# Mutating a minibinder against Csm2

The target is the bacterial CRISPR system Cms protein Csm2.

Target sequence: MSYQSSPRPQYQGNRPTGQSSQSNEPPVINDETLKKIVVDGNAELIVQEADRIGKLLVQGGDSDKLSTSQIRAIFGEVRKIQGQIAIPEHTGNPETVQKIKERAFRRLHLLIPKMKYRVAKEKEKPGIKNLVKVLVPALEQVFASGVDKSEKEKRFGYFVEFFEAILAYHRAYGGK

Starting binder: QYYEEFFSEEEEEFFEEMGEALEDLAERYGESFEKLVSMFTKLLEEFSDGFDYYNIEDFEERLEELIKSQQ

The predicted pose of the binder on its target:
């Protein structure tokens, strides 16, 4: 228990000190490369970086490396969201279809805080942290300021291609 | 053998309910949902150690305070 069992911290009083939240750890992939992948859909970089990252995710001891079930759990959520976004416009009331797509993009956006929350709770698992260091900044490109619906759909498509490639290389390098 | 779960059922429910709360706050205060998610993410990181993340009302109240302080 990181705190005594006292009523502290009370959330109304648990104020950040204002200290920098800047990470001391190097990124797994830099923003410029991520832009070329997620914004531009650069196929060579998708393959190159997925290869490198897939290998990274299986390195280390058993407690350090990312299991196939962990990466598949996250990818399964992404696939469910993709299915909801891909609902054809003509299948029903346009207002209803639009609402389903909006709810799906909401769920996708909330993966960012969900993944960050998980990393904060499970600091002993470097494989999960490394995956999140890729997925969070990639999703931030999908939801970057000023991006309209059409562009979000395009970027999400490239994000899925990238994530699929990472999953494939993770399995190829012996992820269980 | 037991499979590792990335998100518990309780965590899935919390984030689903929080998503609805963020939409409601964005609509009520005329803010973009993207801004609300950014504010929530930052707040969640700041309270991550020792904080009970299943208390929606605490997050809503704090977010409402932050929105009002910016308006």
């Amino acid at each position: 228990m990181s705190y005594q069992s006292s009523p502290r911290p009370q959330y109304q009083g648990n104020r950040p000190t204002g200290q920098s939240s800047q990470s001391n750890e190097p990124p797994v992939i830099n923003d410029e490369t991520l832009k070329k992948i997620v914004v531009d859909g650069n196929a060579e970089l998708i393959v190159q970086e997925a290869d490198r990252i897939g290998k990274l995710l299986v390195q280390g001891g058993d407690s350090d490396k990312l299991s196939t079930s962990q990466i598949r759990a996250i990818f399964g959520e992404v696939r469910k969201i993709q299915g909801q976004i891909a609902i054809p416009e003509h299948t029903g009331n346009p207002e209803t279809v639009q609402k389903i797509k909006e709810r799906a993009f909401r769920r996708l956006h909330l993966l960012i805080p969900k993944m960050k929350y998980r990393v904060a709770k499970e600091k002993e698992k470097p494989g999960i942290k490394n995956l999140v260091k890729v997925l969070v900044p990639a999703l931030e490109q999908v939801f970057a300021s000023g991006v309209d619906k059409s562009e979000k759909e395009k970027r999400f498509g490239y994000f899925v291609e990238f994530f699929e490639a990472i999953l494939a290389y993770h399995r190829a390098y012996g992820g269980k | 053998q037991y499979y590792e779960e990335f998100f518990s059922e309780e965590e899935e429910e919390f984030f689903e309910e929080m998503g609805e709360a963020l939409e409601d706050l964005a609509e009520r205060y005329g803010e973009s949902f993207e801004k609300l998610v950014s504010m929530f993410t930052k707040l969640l990181e700041e309270f991550s150690d020792g904080f009970d993340y299943y208390n929606i009302e605490d997050f809503e109240e704090r977010l409402e305070e932050l929105i009002k302080s910016q308006q």

All structures and binding outcomes here are computed predictions, not measurements.

## Candidate 1

Problem. Binder Phe15 packs against target Pro113, Lys114 and Tyr117, binder Glu16 pairs with target Arg106 and Arg107, and binder Tyr53 meets target Tyr117. Would mutating phenylalanine 15 to methionine, glutamate 16 to asparagine and tyrosine 53 to tryptophan mature affinity?

Solution. No, predicted affinity stays flat, so the starting design remains the incumbent. Of these contacts, only those with Pro113 and Lys114 survive. New packing by binder Phe7, Glu11 and Phe14 may compensate.

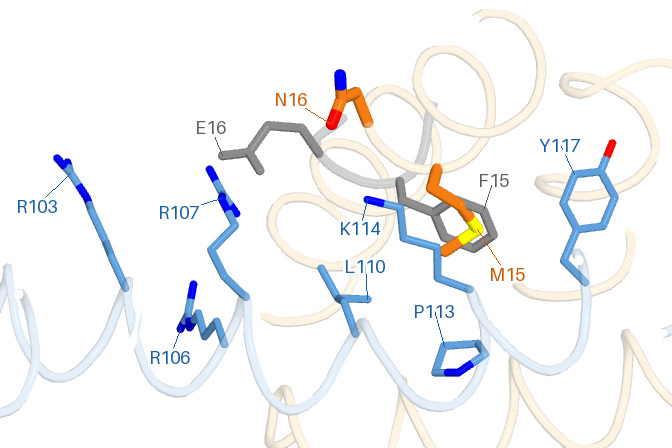
Phenylalanine 15 to methionine and glutamate 16 to asparagine (old gray, new orange), near target Arg106, Lys114 and Tyr117 (blue). Each close-up shows one of several predicted models, with close polar atoms joined by dashes; the text follows the consensus of the predictions, so the two can differ.

## Candidate 2

Problem. Gain, loss or no change from glutamate 4 to asparagine and phenylalanine 51 to alanine, at loop positions without lasting target contacts?

Solution. No change is predicted. Binder Ala51 only grazes target Tyr117, and both original side chains seem dispensable.

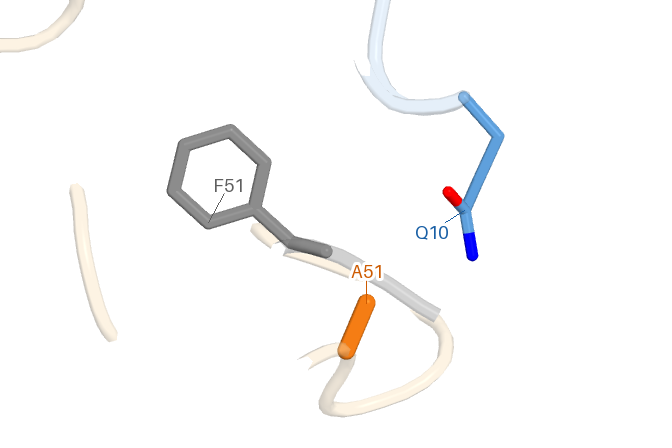
Phenylalanine 51 to alanine near target Gln10, with the old binder overlaid on the new pose.

## Candidate 3

Problem. Binder Phe6, in a loop, rests against target Ile74, Arg118 and Ile128; binder Leu44, in helix 2, meets target Pro113. Are phenylalanine 6 to tryptophan and leucine 44 to lysine beneficial for engagement?

Solution. No, the pair is predicted to be detrimental. Binder Trp6 reaches additional hydrophobic residues, while Lys44 moves to target Tyr117. Lysine may suit this positively charged face poorly, but neither mutation is isolated.

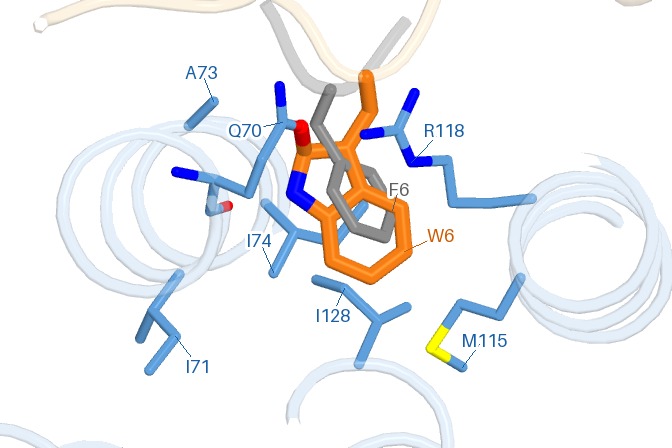
Phenylalanine 6 to tryptophan among target Ile74, Met115, Arg118 and Ile128.

## Candidate 4

Problem. Binder Glu20 grazes target Arg103 and Arg106, binder Leu44 meets target Pro113, and binder Glu46 lacks a steady partner. Would glutamate 20 to aspartate, leucine 44 to aspartate and glutamate 46 to glutamine mature affinity?

Solution. No, modelled affinity stays level. Binder Asp20 forms salt bridges with both arginines, perhaps offsetting the packing lost at position 44.

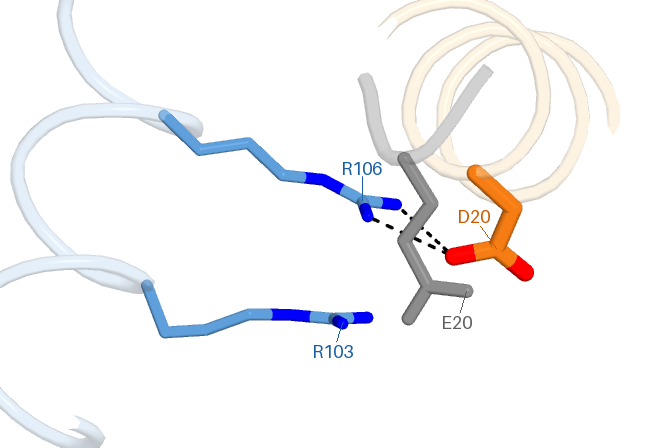
Glutamate 20 to aspartate beside target Arg103 and Arg106.

## Candidate 5

Problem. Gain, loss or no change from glycine 50 to methionine and phenylalanine 51 to methionine, where neither loop residue steadily touches the target?

Solution. No change is computed. Binder Met51 reaches target Tyr117 and binder Glu4 gains hydrogen bonds, but losses elsewhere may cancel these additions.

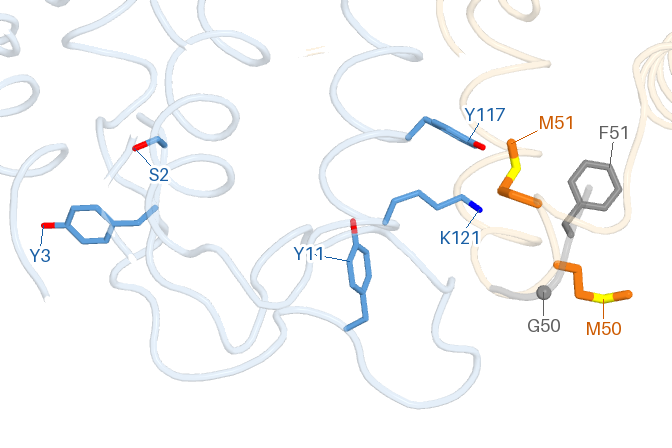
Glycine 50 and phenylalanine 51 to methionine, near target Tyr11, Tyr117 and Lys121.

## Candidate 6

Problem. Binder Phe6 sits against target Ile74, Arg118 and Ile128; binder Phe15 covers target Pro113, Lys114 and Tyr117; binder Phe47 brushes target Tyr11 and Arg15. Are phenylalanine 6 to isoleucine, phenylalanine 15 to leucine and phenylalanine 47 to lysine beneficial?

Solution. No, they are predicted to be severely detrimental. Binder Ile6 misses both target isoleucines, and binder Leu15 retains only target Lys114. The smaller side chains probably cannot cover what the rings cover.

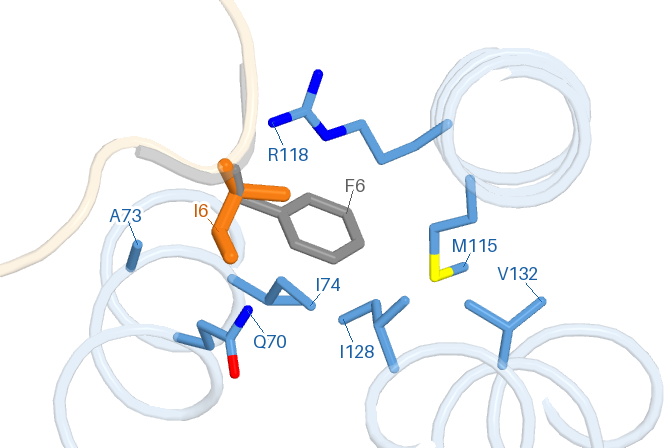
Phenylalanine 6 to isoleucine among target Ala73, Ile74, Arg118 and Ile128.

## Candidate 7

Problem. Binder Phe51 has no stable partner, while Tyr53 leans on target Tyr117. Would phenylalanine 51 to alanine and tyrosine 53 to lysine mature affinity?

Solution. No, expected affinity stays flat. Neither replacement holds a target contact, suggesting that these loop rings contribute little.

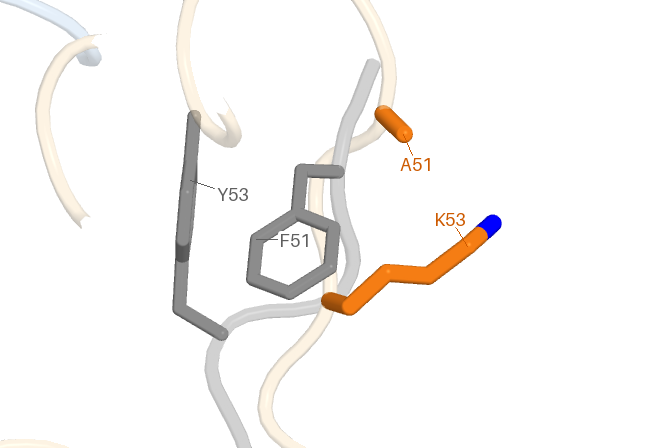
Phenylalanine 51 to alanine and tyrosine 53 to lysine, overlaid on the new pose, with no target residue close enough to draw.

## Candidate 8

Problem. Gain, loss or no change from phenylalanine 6 to leucine and phenylalanine 15 to leucine? The first ring contacts target Ile74, Arg118 and Ile128, the second Pro113, Lys114 and Tyr117.

Solution. A large predicted loss. Their packing shrinks to target Ile74 and Lys114 respectively, although the backbone hydrogen bond to Arg118 persists. Hydrophobicity alone seems insufficient: at least one ring matters.

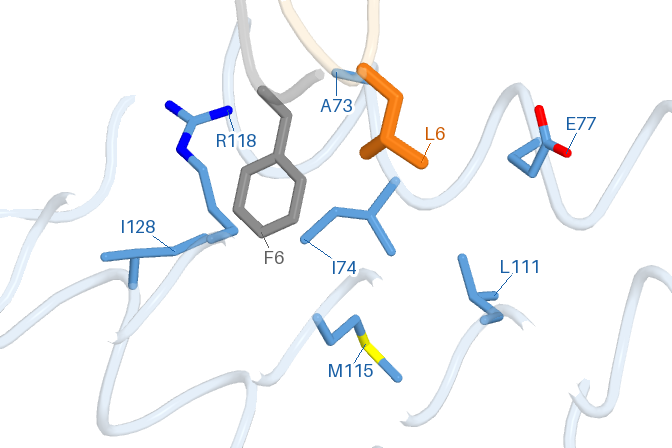
Phenylalanine 6 to leucine near target Ile74, Arg118 and Ile128.

## Candidate 9

Problem. Binder Ser8 and Phe51 lack steady contacts, and Tyr54 skims target Tyr117. Do serine 8 to aspartate, phenylalanine 51 to tyrosine and tyrosine 54 to phenylalanine benefit engagement?

Solution. No, they are modelled as inconsequential. Binder Phe54 settles against target Tyr117 and binder Asp8 brushes target Lys121, contacts perhaps too peripheral to matter.

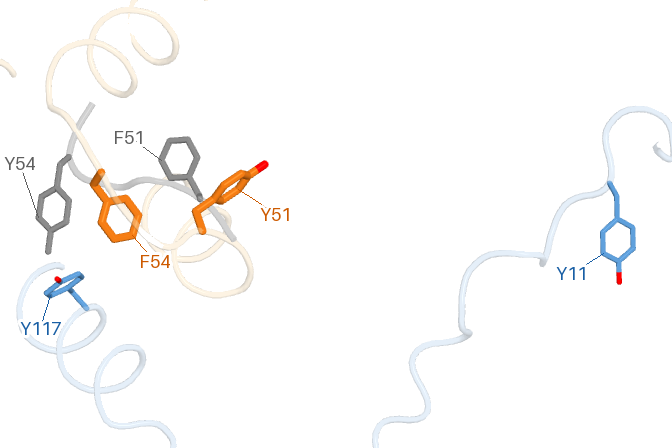
Phenylalanine 51 to tyrosine and tyrosine 54 to phenylalanine, near target Tyr11 and Tyr117.

## Candidate 10

Problem. Binder Phe6 occupies the patch around target Ile74, binder Glu20 grazes target Arg103 and Arg106, and binder Glu34 contacts target His109 and Lys152. Would phenylalanine 6 to tryptophan, glutamate 20 to tryptophan and glutamate 34 to asparagine mature affinity?

Solution. No, predicted affinity stays flat. Binder Trp6 packs more widely, Trp20 meets target Arg106, and binder Asn34 trades the Lys152 salt bridge for a hydrogen bond to target Phe143's backbone. Trp6 appears tolerable, casting suspicion on Lys44 in candidate 3.

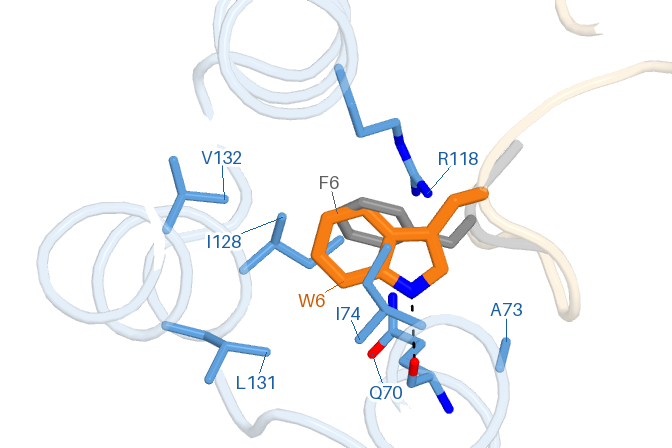
Phenylalanine 6 to tryptophan among target Ile74, Ile128, Leu131 and Val132.

## Candidate 11

Problem. Binder Glu23, in helix 1, salt-bridges target Arg106; binder Asp52 lacks a steady contact. Gain, loss or no change from glutamate 23 to methionine and aspartate 52 to serine?

Solution. A predicted gain, making this the incumbent. Binder Met23 lies against target Phe105 and Arg106, while binder Phe33 and Phe40 gain hydrophobic contacts. This packing plausibly outweighs the lost salt bridge, though the serine may contribute.

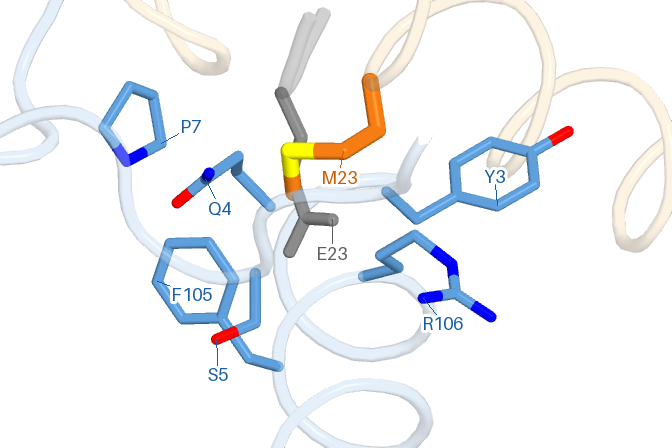
Glutamate 23 to methionine beside target Phe105 and Arg106.

## Candidate 12

Problem. Binder Phe15 covers target Pro113, Lys114 and Tyr117, binder Glu34 contacts target His109 and Lys152, and binder Tyr53 is now unengaged. Are phenylalanine 15 to glutamate, glutamate 34 to tyrosine and tyrosine 53 to isoleucine beneficial?

Solution. No, the computed effect is detrimental. Binder Glu15 pairs with target Lys114 but loses Pro113 and Tyr117 and approaches target Glu77. Lost packing and charge repulsion may be responsible, alongside the salt bridge missing at position 34.

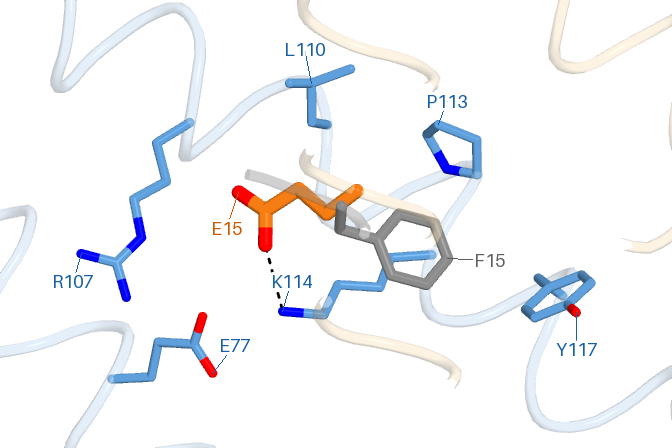
Phenylalanine 15 to glutamate near target Glu77, Pro113, Lys114 and Tyr117.

## Candidate 13

Problem. Binder Glu4 skims the target around Ser69, binder Glu11 contacts target Tyr117 and Lys121, and binder Glu34 meets target His109 and Lys152. Would glutamate 4 to asparagine, glutamate 11 to aspartate and glutamate 34 to glutamine mature affinity?

Solution. No, modelled affinity holds steady. Binder Asp11 keeps both partners and Gln34 keeps target His109, so the Lys152 salt bridge looks expendable.

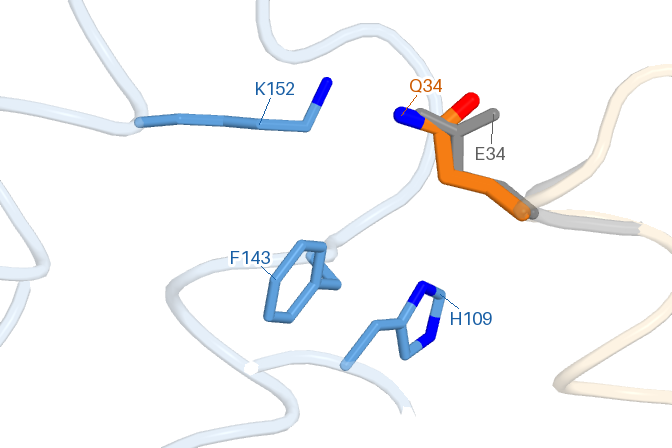
Glutamate 34 to glutamine, overlaid on the new pose, near target His109, Phe143 and Lys152.

## Candidate 14

Problem. Binder Phe6 contacts target Gln70, Ile74, Arg118 and Ile128; binder Gly19 grazes target Arg106 and Leu110; binder Thr41 meets target Pro113 and Lys116. Gain, loss or no change from phenylalanine 6 to glutamine, glycine 19 to glutamate and threonine 41 to tryptophan?

Solution. A large loss is predicted. Binder Glu19 gains salt bridges and Trp41 adds packing, but Gln6 holds no lasting contact. Losing the aromatic anchor probably dominates.

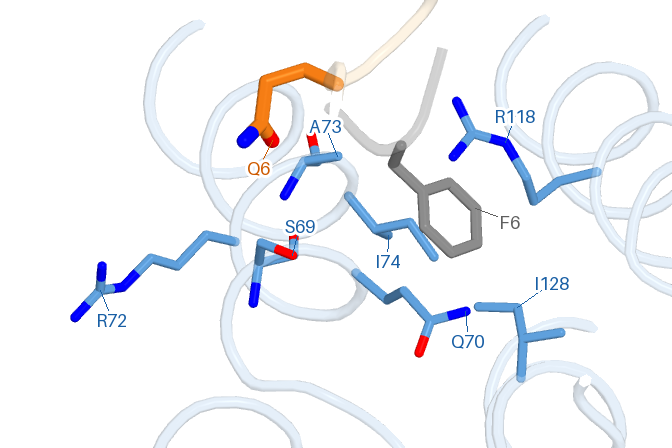
Phenylalanine 6 to glutamine near target Gln70, Ile74, Arg118 and Ile128.

## Candidate 15

Problem. Binder Glu34 contacts target His109 and Lys152, and binder Ser48 makes a backbone hydrogen bond to target Lys123. Are glutamate 34 to glutamine and serine 48 to alanine beneficial?

Solution. No, they are predicted to be detrimental. The links to Lys152 and Lys123 disappear, as does packing against target Phe105. Since candidate 13 tolerates the same glutamine, the alanine is the likelier cause, though it is not tested alone.

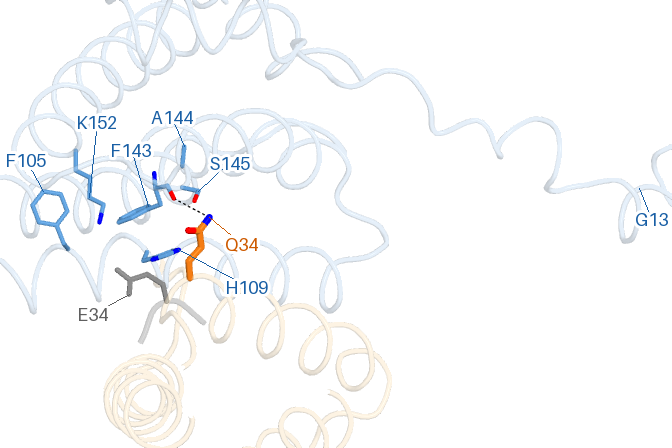
Glutamate 34 to glutamine near target Phe105, His109, Phe143 and Lys152.

## Candidate 16

Problem. Binder Tyr3 brushes target Ser69, binder Gly19 grazes target Arg106 and Leu110, and binder Glu45 packs and pairs with target Lys116. Would tyrosine 3 to aspartate, glycine 19 to glutamate and glutamate 45 to aspartate mature affinity?

Solution. Yes, predicted affinity matures, and this becomes the incumbent. Binder Glu19 bridges target Arg103, Arg106 and Arg107 and rests on Leu110, while binder Asp45 keeps its salt bridge. Charge complementarity plausibly helps now that binder Phe6 is present, unlike in candidate 14, but no mutation is isolated.

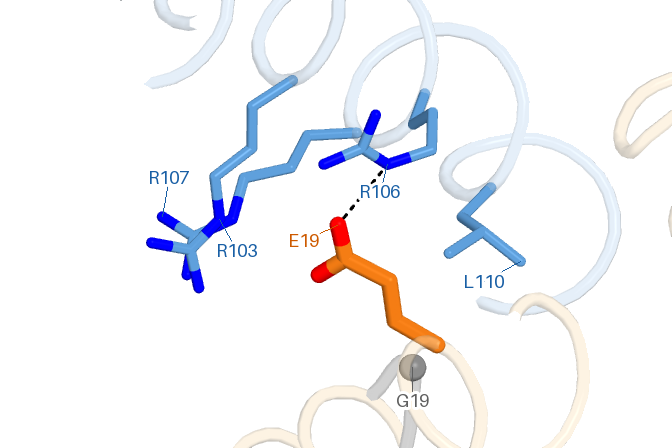
Glycine 19 to glutamate among target Arg103, Arg106, Arg107 and Leu110.

## What Csm2 wants from a binder

The best design is candidate 16, predicted to bind far better than the start. It carries tyrosine 3 to aspartate, glycine 19 to glutamate, glutamate 23 to methionine, glutamate 45 to aspartate and aspartate 52 to serine.

Final binder: QYDEEFFSEEEEEFFEEMEEALMDLAERYGESFEKLVSMFTKLLDEFSDGFSYYNIEDFEERLEELIKSQQ

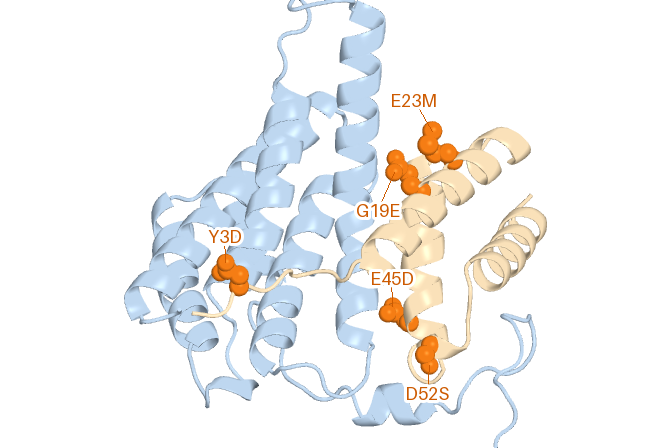
The final complex, with the target pale blue, the binder pale orange and mutated side chains as orange spheres.

The predictions favor aromatic anchors: binder Phe6 against target Ile74 and Ile128, supported by neighboring binder Phe7, and binder Phe15 across target Pro113, Lys114 and Tyr117. They also favor hydrophobic methionine at binder position 23 and acidic side chains at 19, 11 and 45, facing the target's arginine cluster, Lys121 and Lys116 respectively. Binder loop positions 51 and 53 appear permissive.

The predictions disfavor replacing both anchors with smaller aliphatic residues, or either with a polar one. Less certainly, they argue against lysine at binder position 44 and alanine at 48.